# Substitutions in a minibinder against a nuclear transport factor 2 family protein

The target is a nuclear transport factor 2 family protein from Pseudomonadota.

Target sequence: MDSALSMFLAMALALAAPTSHAQEPDYFSHGMPDASPTEVYLQYAKAIHAADSPEAIFPYSPQPAAQVRASLAGMTPDQVEQALGFMRSLVPLRPEVLSETVDGDTATLEVRGALPGMLDGEPSPHRGTVTLVRMGGEWKISNQSFEEEG

Starting binder: SPEAIARFYRANMTVDPASLVRIIRRHLEKLQEKLREDPGRAARYEADIAEVRAMLPVFEEVREEHERAQRQ

All structures and binding effects here are model predictions, so experiments might tell a different story.

## 1. V15A and E51R

Carrying V15A and E51R, the binder is predicted to bind more weakly than the starting design. In the binder's loop, V15 rests against target L90 and Q144, whereas alanine only grazes N143 and Q144. Position 51, in binder helix 3, hardly reaches target L119 with either side chain. The lost hydrophobic contact is the likelier cause, though the two substitutions are not separated.

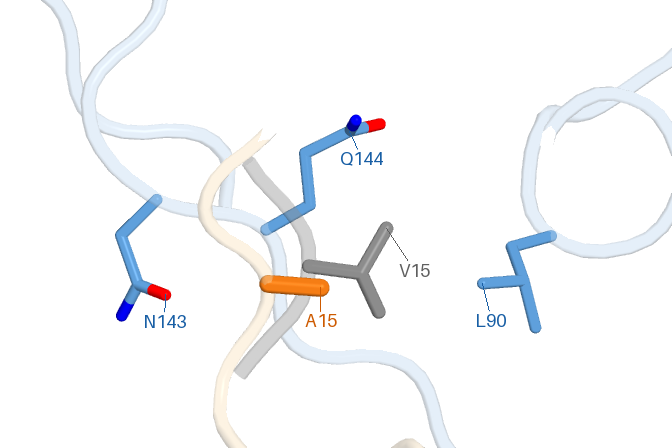
V15A beside target L90, N143 and Q144, with the old side chain gray, the new one orange and target residues blue. Throughout, dashed lines are the polar contacts of just the one model drawn; the discussion ignores those that don't recur across predictions.

## 2. R10F and D16Q

With R10F and D16Q, the modelled candidate falls far below the starting design. Binder F10, in helix 1, finds target A12, where arginine had no stable partner. In the loop, Q16 keeps the main-chain pairing with target Q144 but loses a backbone hydrogen bond to N143. A disturbed loop may contribute, but these small changes hardly explain so large a drop.

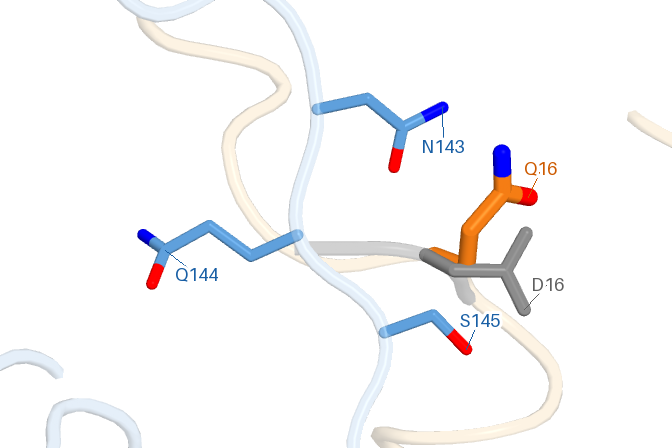
D16Q with target N143, Q144 and S145, the old binder overlaid on the new pose.

## 3. A11V and D48M

A11V with D48M is predicted to be affinity-neutral, so the starting design stays. In binder helix 1, valine adds target Q67 and V68 to alanine's contact with S71. In helix 3, methionine still meets target L119 and removes a negative charge near target D120. Both look helpful, but binder I5 lets go of target A83 and F86, which may offset any gain.

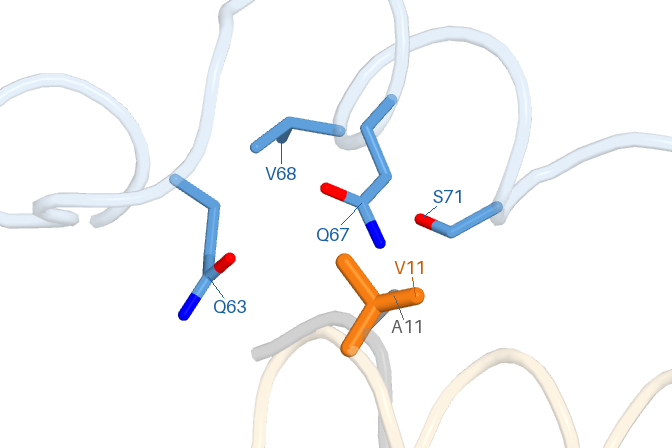
A11V among target Q63, Q67, V68 and S71.

## 4. E51L and E61R

E51L and E61R appear to impair predicted binding relative to the starting design. Binder L51 settles against target L119, which glutamate only brushed, while position 61, also in helix 3, makes no lasting contact either way. Elsewhere, binder D16 loses its backbone hydrogen bond to target N143. Contacts at the substituted positions offer no clear explanation.

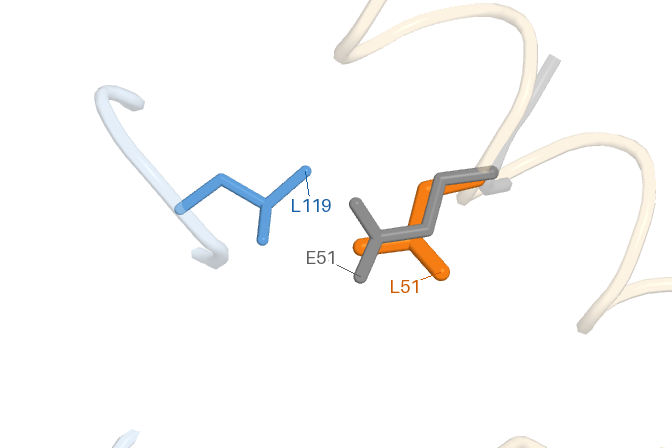
E51L next to target L119.

## 5. M13G and F59M

Carrying M13G and F59M, the binder forms a stronger predicted interaction than the starting design and becomes the best design so far. Loop position 13 trades a glancing contact with target S142 for one with M87. In helix 3, M59 leans on target F86, as phenylalanine did. Binder helix 1 gains more: A4, F8 and Y9 reach target Q79, M75 and F86, respectively. Perhaps a more flexible loop or a slimmer residue 59 lets that helix seat better.

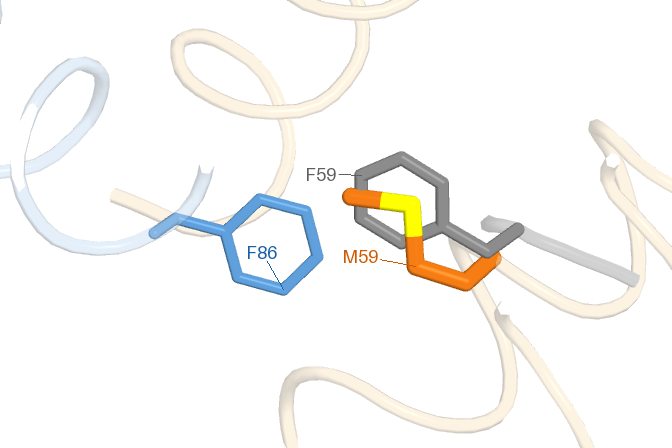
F59M against target F86.

## 6. Y9K and K30R

With Y9K and K30R, the candidate is predicted to underperform the best design so far by a wide margin. Binder Y9 lies across target F86, M87 and L90; lysine only skims F86 and M87, and the binder shifts position. In helix 2, R30 keeps the salt bridge to target E148 but loses a hydrogen bond to S124. Replacing a ring with a charge on a hydrophobic patch is probably the larger cost.

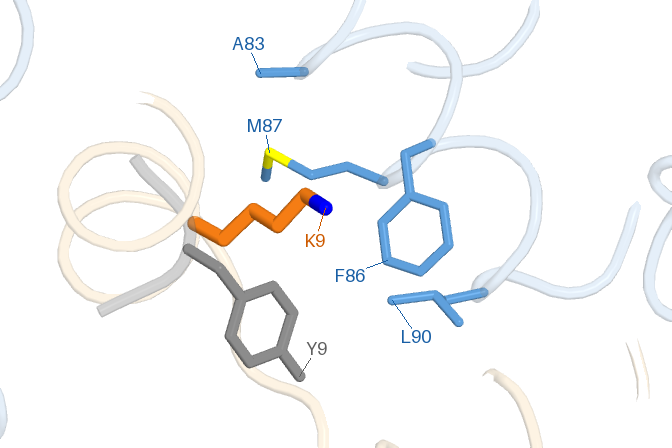
Y9K facing target A83, F86, M87 and L90.

## 7. D16E and S19E

The prediction for D16E with S19E is a large loss of affinity. Binder D16 pairs its backbone with target Q144 and hydrogen-bonds to S145, while E16 merely grazes N143. In binder helix 2, E19 still bonds to target S145 but gives up serine's bond to the F146 backbone. The binder moves, suggesting that this close fit along the target strand cannot take both longer side chains.

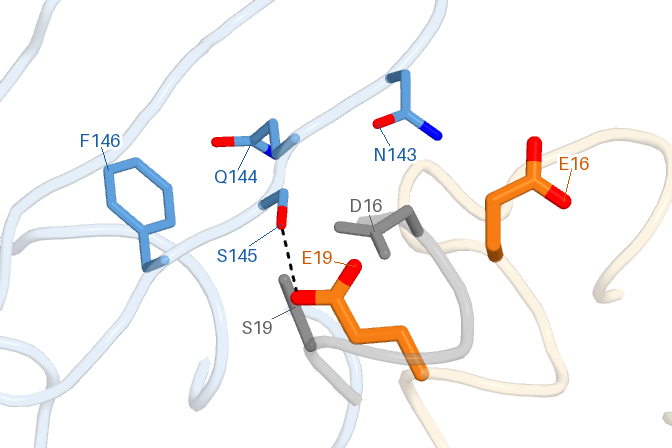
D16E and S19E along target N143, Q144, S145 and F146.

## 8. N12I and K34Y

N12I and K34Y appear to leave predicted binding about where it was, and the pair is not kept. In binder helix 1, position 12 exchanges a hydrogen bond to target S71 for nonpolar contacts with I57, F58 and V68. Binder position 34 stays at the fringe of target E122. Meanwhile, binder Y9 loses target F86 and L90, so gains and losses may cancel.

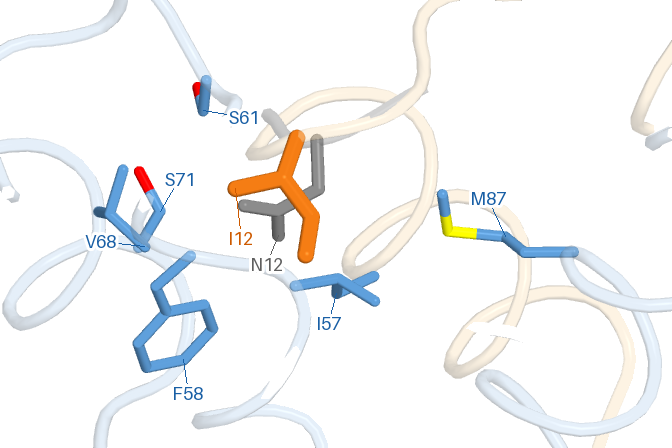
N12I among target I57, F58, S61, V68, S71 and M87.

## 9. I5Y and H27W

Carrying I5Y and H27W, the binder is expected to bind more weakly than the best design so far. Binder Y5 meets the same target residues as isoleucine: Q82, A83 and F86. In helix 2, W27 spreads over target F86, S89, L90, G117 and M118 but lacks histidine's hydrogen bond to the M118 backbone. That bond may be worth more than the added surface.

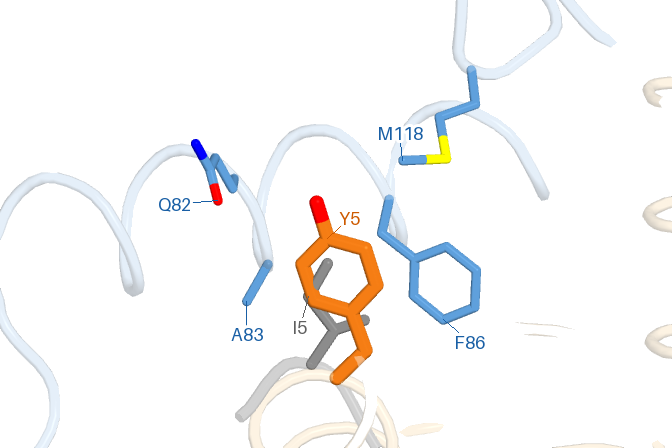
I5Y with target Q82, A83, F86 and M118.

## 10. Y9F and H27N

With Y9F and H27N, the modelled candidate performs like the best design so far and does not replace it. Binder F9 still covers target F86, M87 and L90, and N27 preserves the hydrogen bond to the target M118 backbone. Tyrosine's hydroxyl and histidine's ring both seem dispensable.

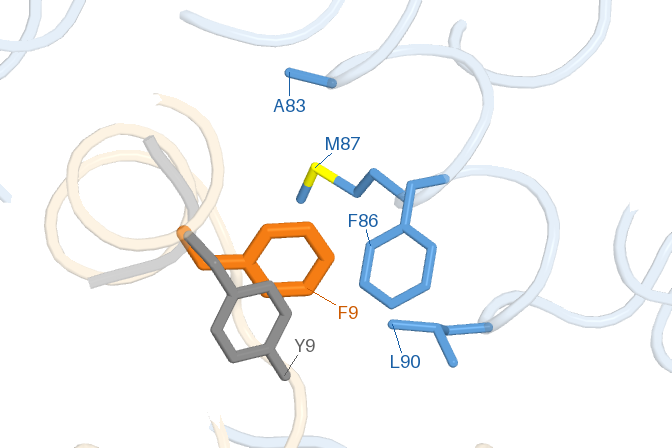
Y9F facing target A83, F86, M87 and L90.

## 11. K34D and E51F

K34D with E51F is computed to be affinity-reducing. Binder K34 just reaches target E122, whereas aspartate holds no contact. Binder position 51 leaves target L119 for Q82. An acid may be unwelcome near target E122. Alternatively, binder E51 may matter, since arginine, leucine and phenylalanine there all appear in poorer candidates, though never alone.

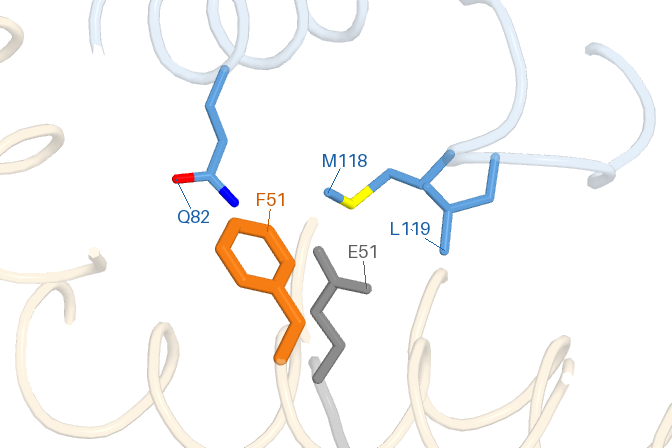
E51F near target Q82, M118 and L119.

## 12. N12I and L20A

N12I and L20A appear to improve predicted binding, and both are carried forward. Binder I12 again gives up target S71, now nestling against I57, F58 and M87 while its backbone bonds to S61. In helix 2, A20 keeps target L90 but releases F86. Binder F8 gains target I57, and binder A11 gains target L72. Since N12I is neutral alongside K34Y, the smaller residue 20 may give helix 1 room to settle, although L20A is never tested alone.

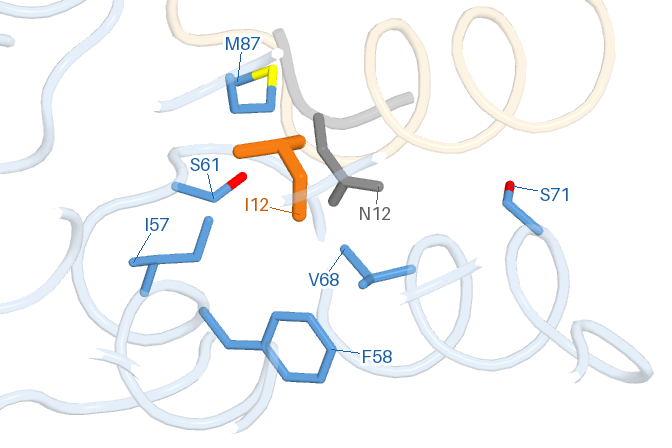
N12I with target I57, F58, S61, V68, S71 and M87.

## 13. Y9F and H27N

Carrying Y9F and H27N on this new background, the binder forms a stronger predicted interaction and becomes the best design so far. Binder F9 holds target M87 and L90 but not F86, and N27 retains the bond to the target M118 backbone. Further off, binder K34 forms a salt bridge with target E122, and binder D48 bonds to the backbone of target D120. The same pair is neutral in candidate 10, so its benefit seems to depend on I12, A20 or both.

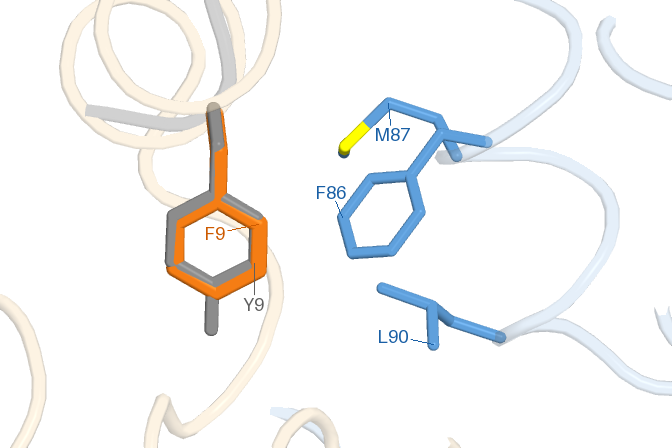
Y9F beside target F86, M87 and L90.

## 14. F9K and A11L

With F9K and A11L, the candidate is predicted to underperform the best design so far. Binder K9 abandons target M87 and L90, position 11 moves from target L72 to A83 and F86, and the binder sits differently. As in candidate 6, lysine at position 9 accompanies a displaced binder, which argues for a nonpolar ring there, although the bulkier L11 could contribute.

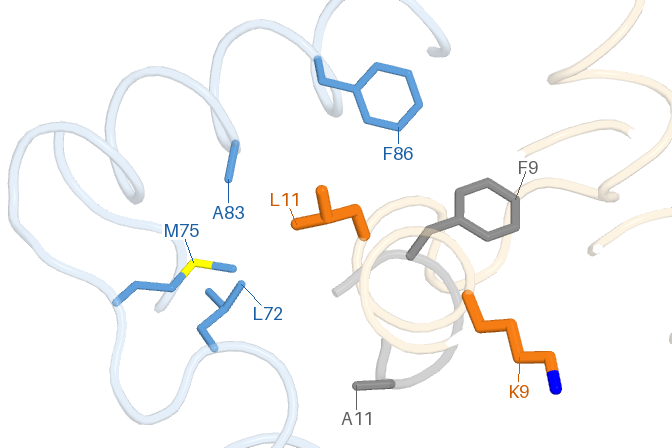
F9K and A11L with target L72, M75, A83 and F86, the old binder overlaid on the new pose.

## 15. I5Y and R26N

I5Y with R26N is modelled as affinity-neutral and is not kept. Binder Y5 again preserves contact with target Q82, A83 and F86, pointing to H27W as the likelier liability in candidate 9. In helix 2, N26 loses arginine's salt bridge to target E148 at little apparent cost, perhaps because binder K30 also pairs with that glutamate.

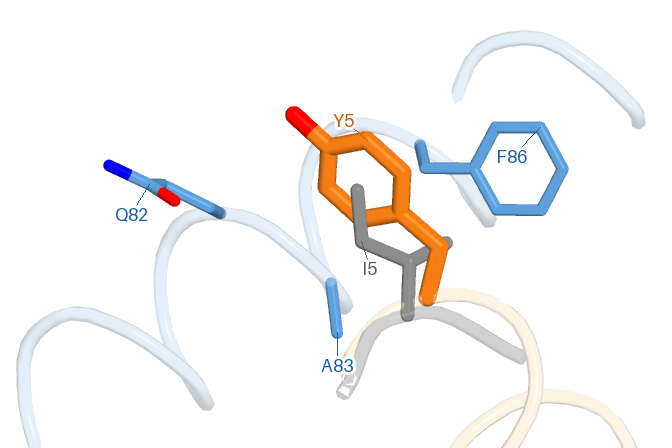
I5Y against target Q82, A83 and F86.

## 16. R7A and R26M

R7A and R26M appear to have little effect on predicted binding, so the best design so far stands. In binder helix 1, alanine forfeits R7's contact with target M75 and its hydrogen bonds to the S71 and A73 backbones. Binder M26 replaces a salt bridge with packing against target S124, H126 and E148. Either those polar bonds add little, or the new packing compensates.

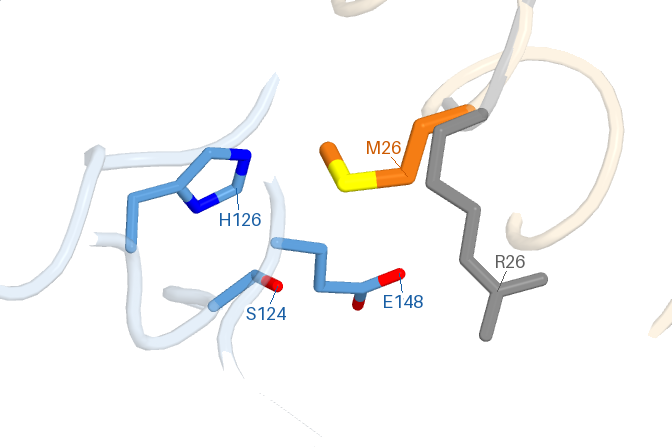
R26M beside target S124, H126 and E148.

## The final design

The best design overall is candidate 13, which carries Y9F, N12I, M13G, L20A, H27N and F59M and is predicted to bind far better than the start.

Final sequence: SPEAIARFFRAIGTVDPASAVRIIRRNLEKLQEKLREDPGRAARYEADIAEVRAMLPVMEEVREEHERAQRQ

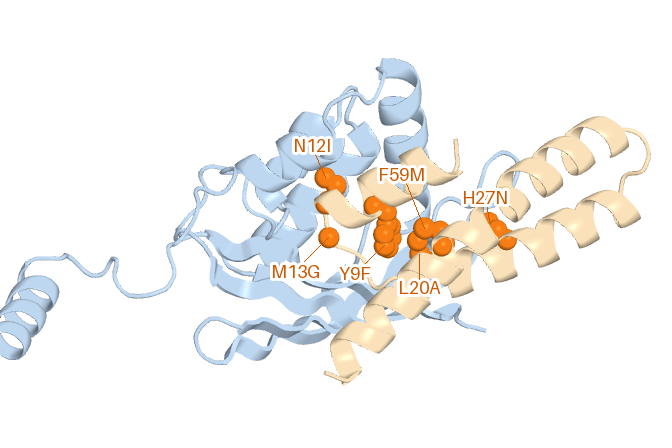
The whole final complex, with the target pale blue, the binder pale orange and side chains that differ from the start as orange spheres.

## What this target wants from a binder

The predictions favor a hydrophobic face on binder helix 1, with I5, F8, F9 and I12 covering target I57, F58, L72, A83, F86, M87 and L90. Binder position 9 does best with an aromatic ring, while position 5 can accept isoleucine or tyrosine. Binder V15, I23, I24, M55 and M59 extend the nonpolar surface. Small residues at binder positions 13 and 20 accompany gains, each with a partner substitution.

The favored polar contacts largely involve the target's backbone. Binder T14 and D16 pair with target Q144, binder S19 bonds to target F146, and asparagine or histidine at binder position 27 bonds to target M118. At the rim, binder K30, K34 and R44 meet target E148, E122 and D120, respectively, whereas binder R7 and R26 look replaceable.

On the binder, the predictions argue against lysine at 9, alanine at 15, longer side chains at 16 and 19, tryptophan at 27, aspartate at 34 and replacing E51. Each warning is inferred from paired substitutions, and a pair that is neutral on one background can help on another.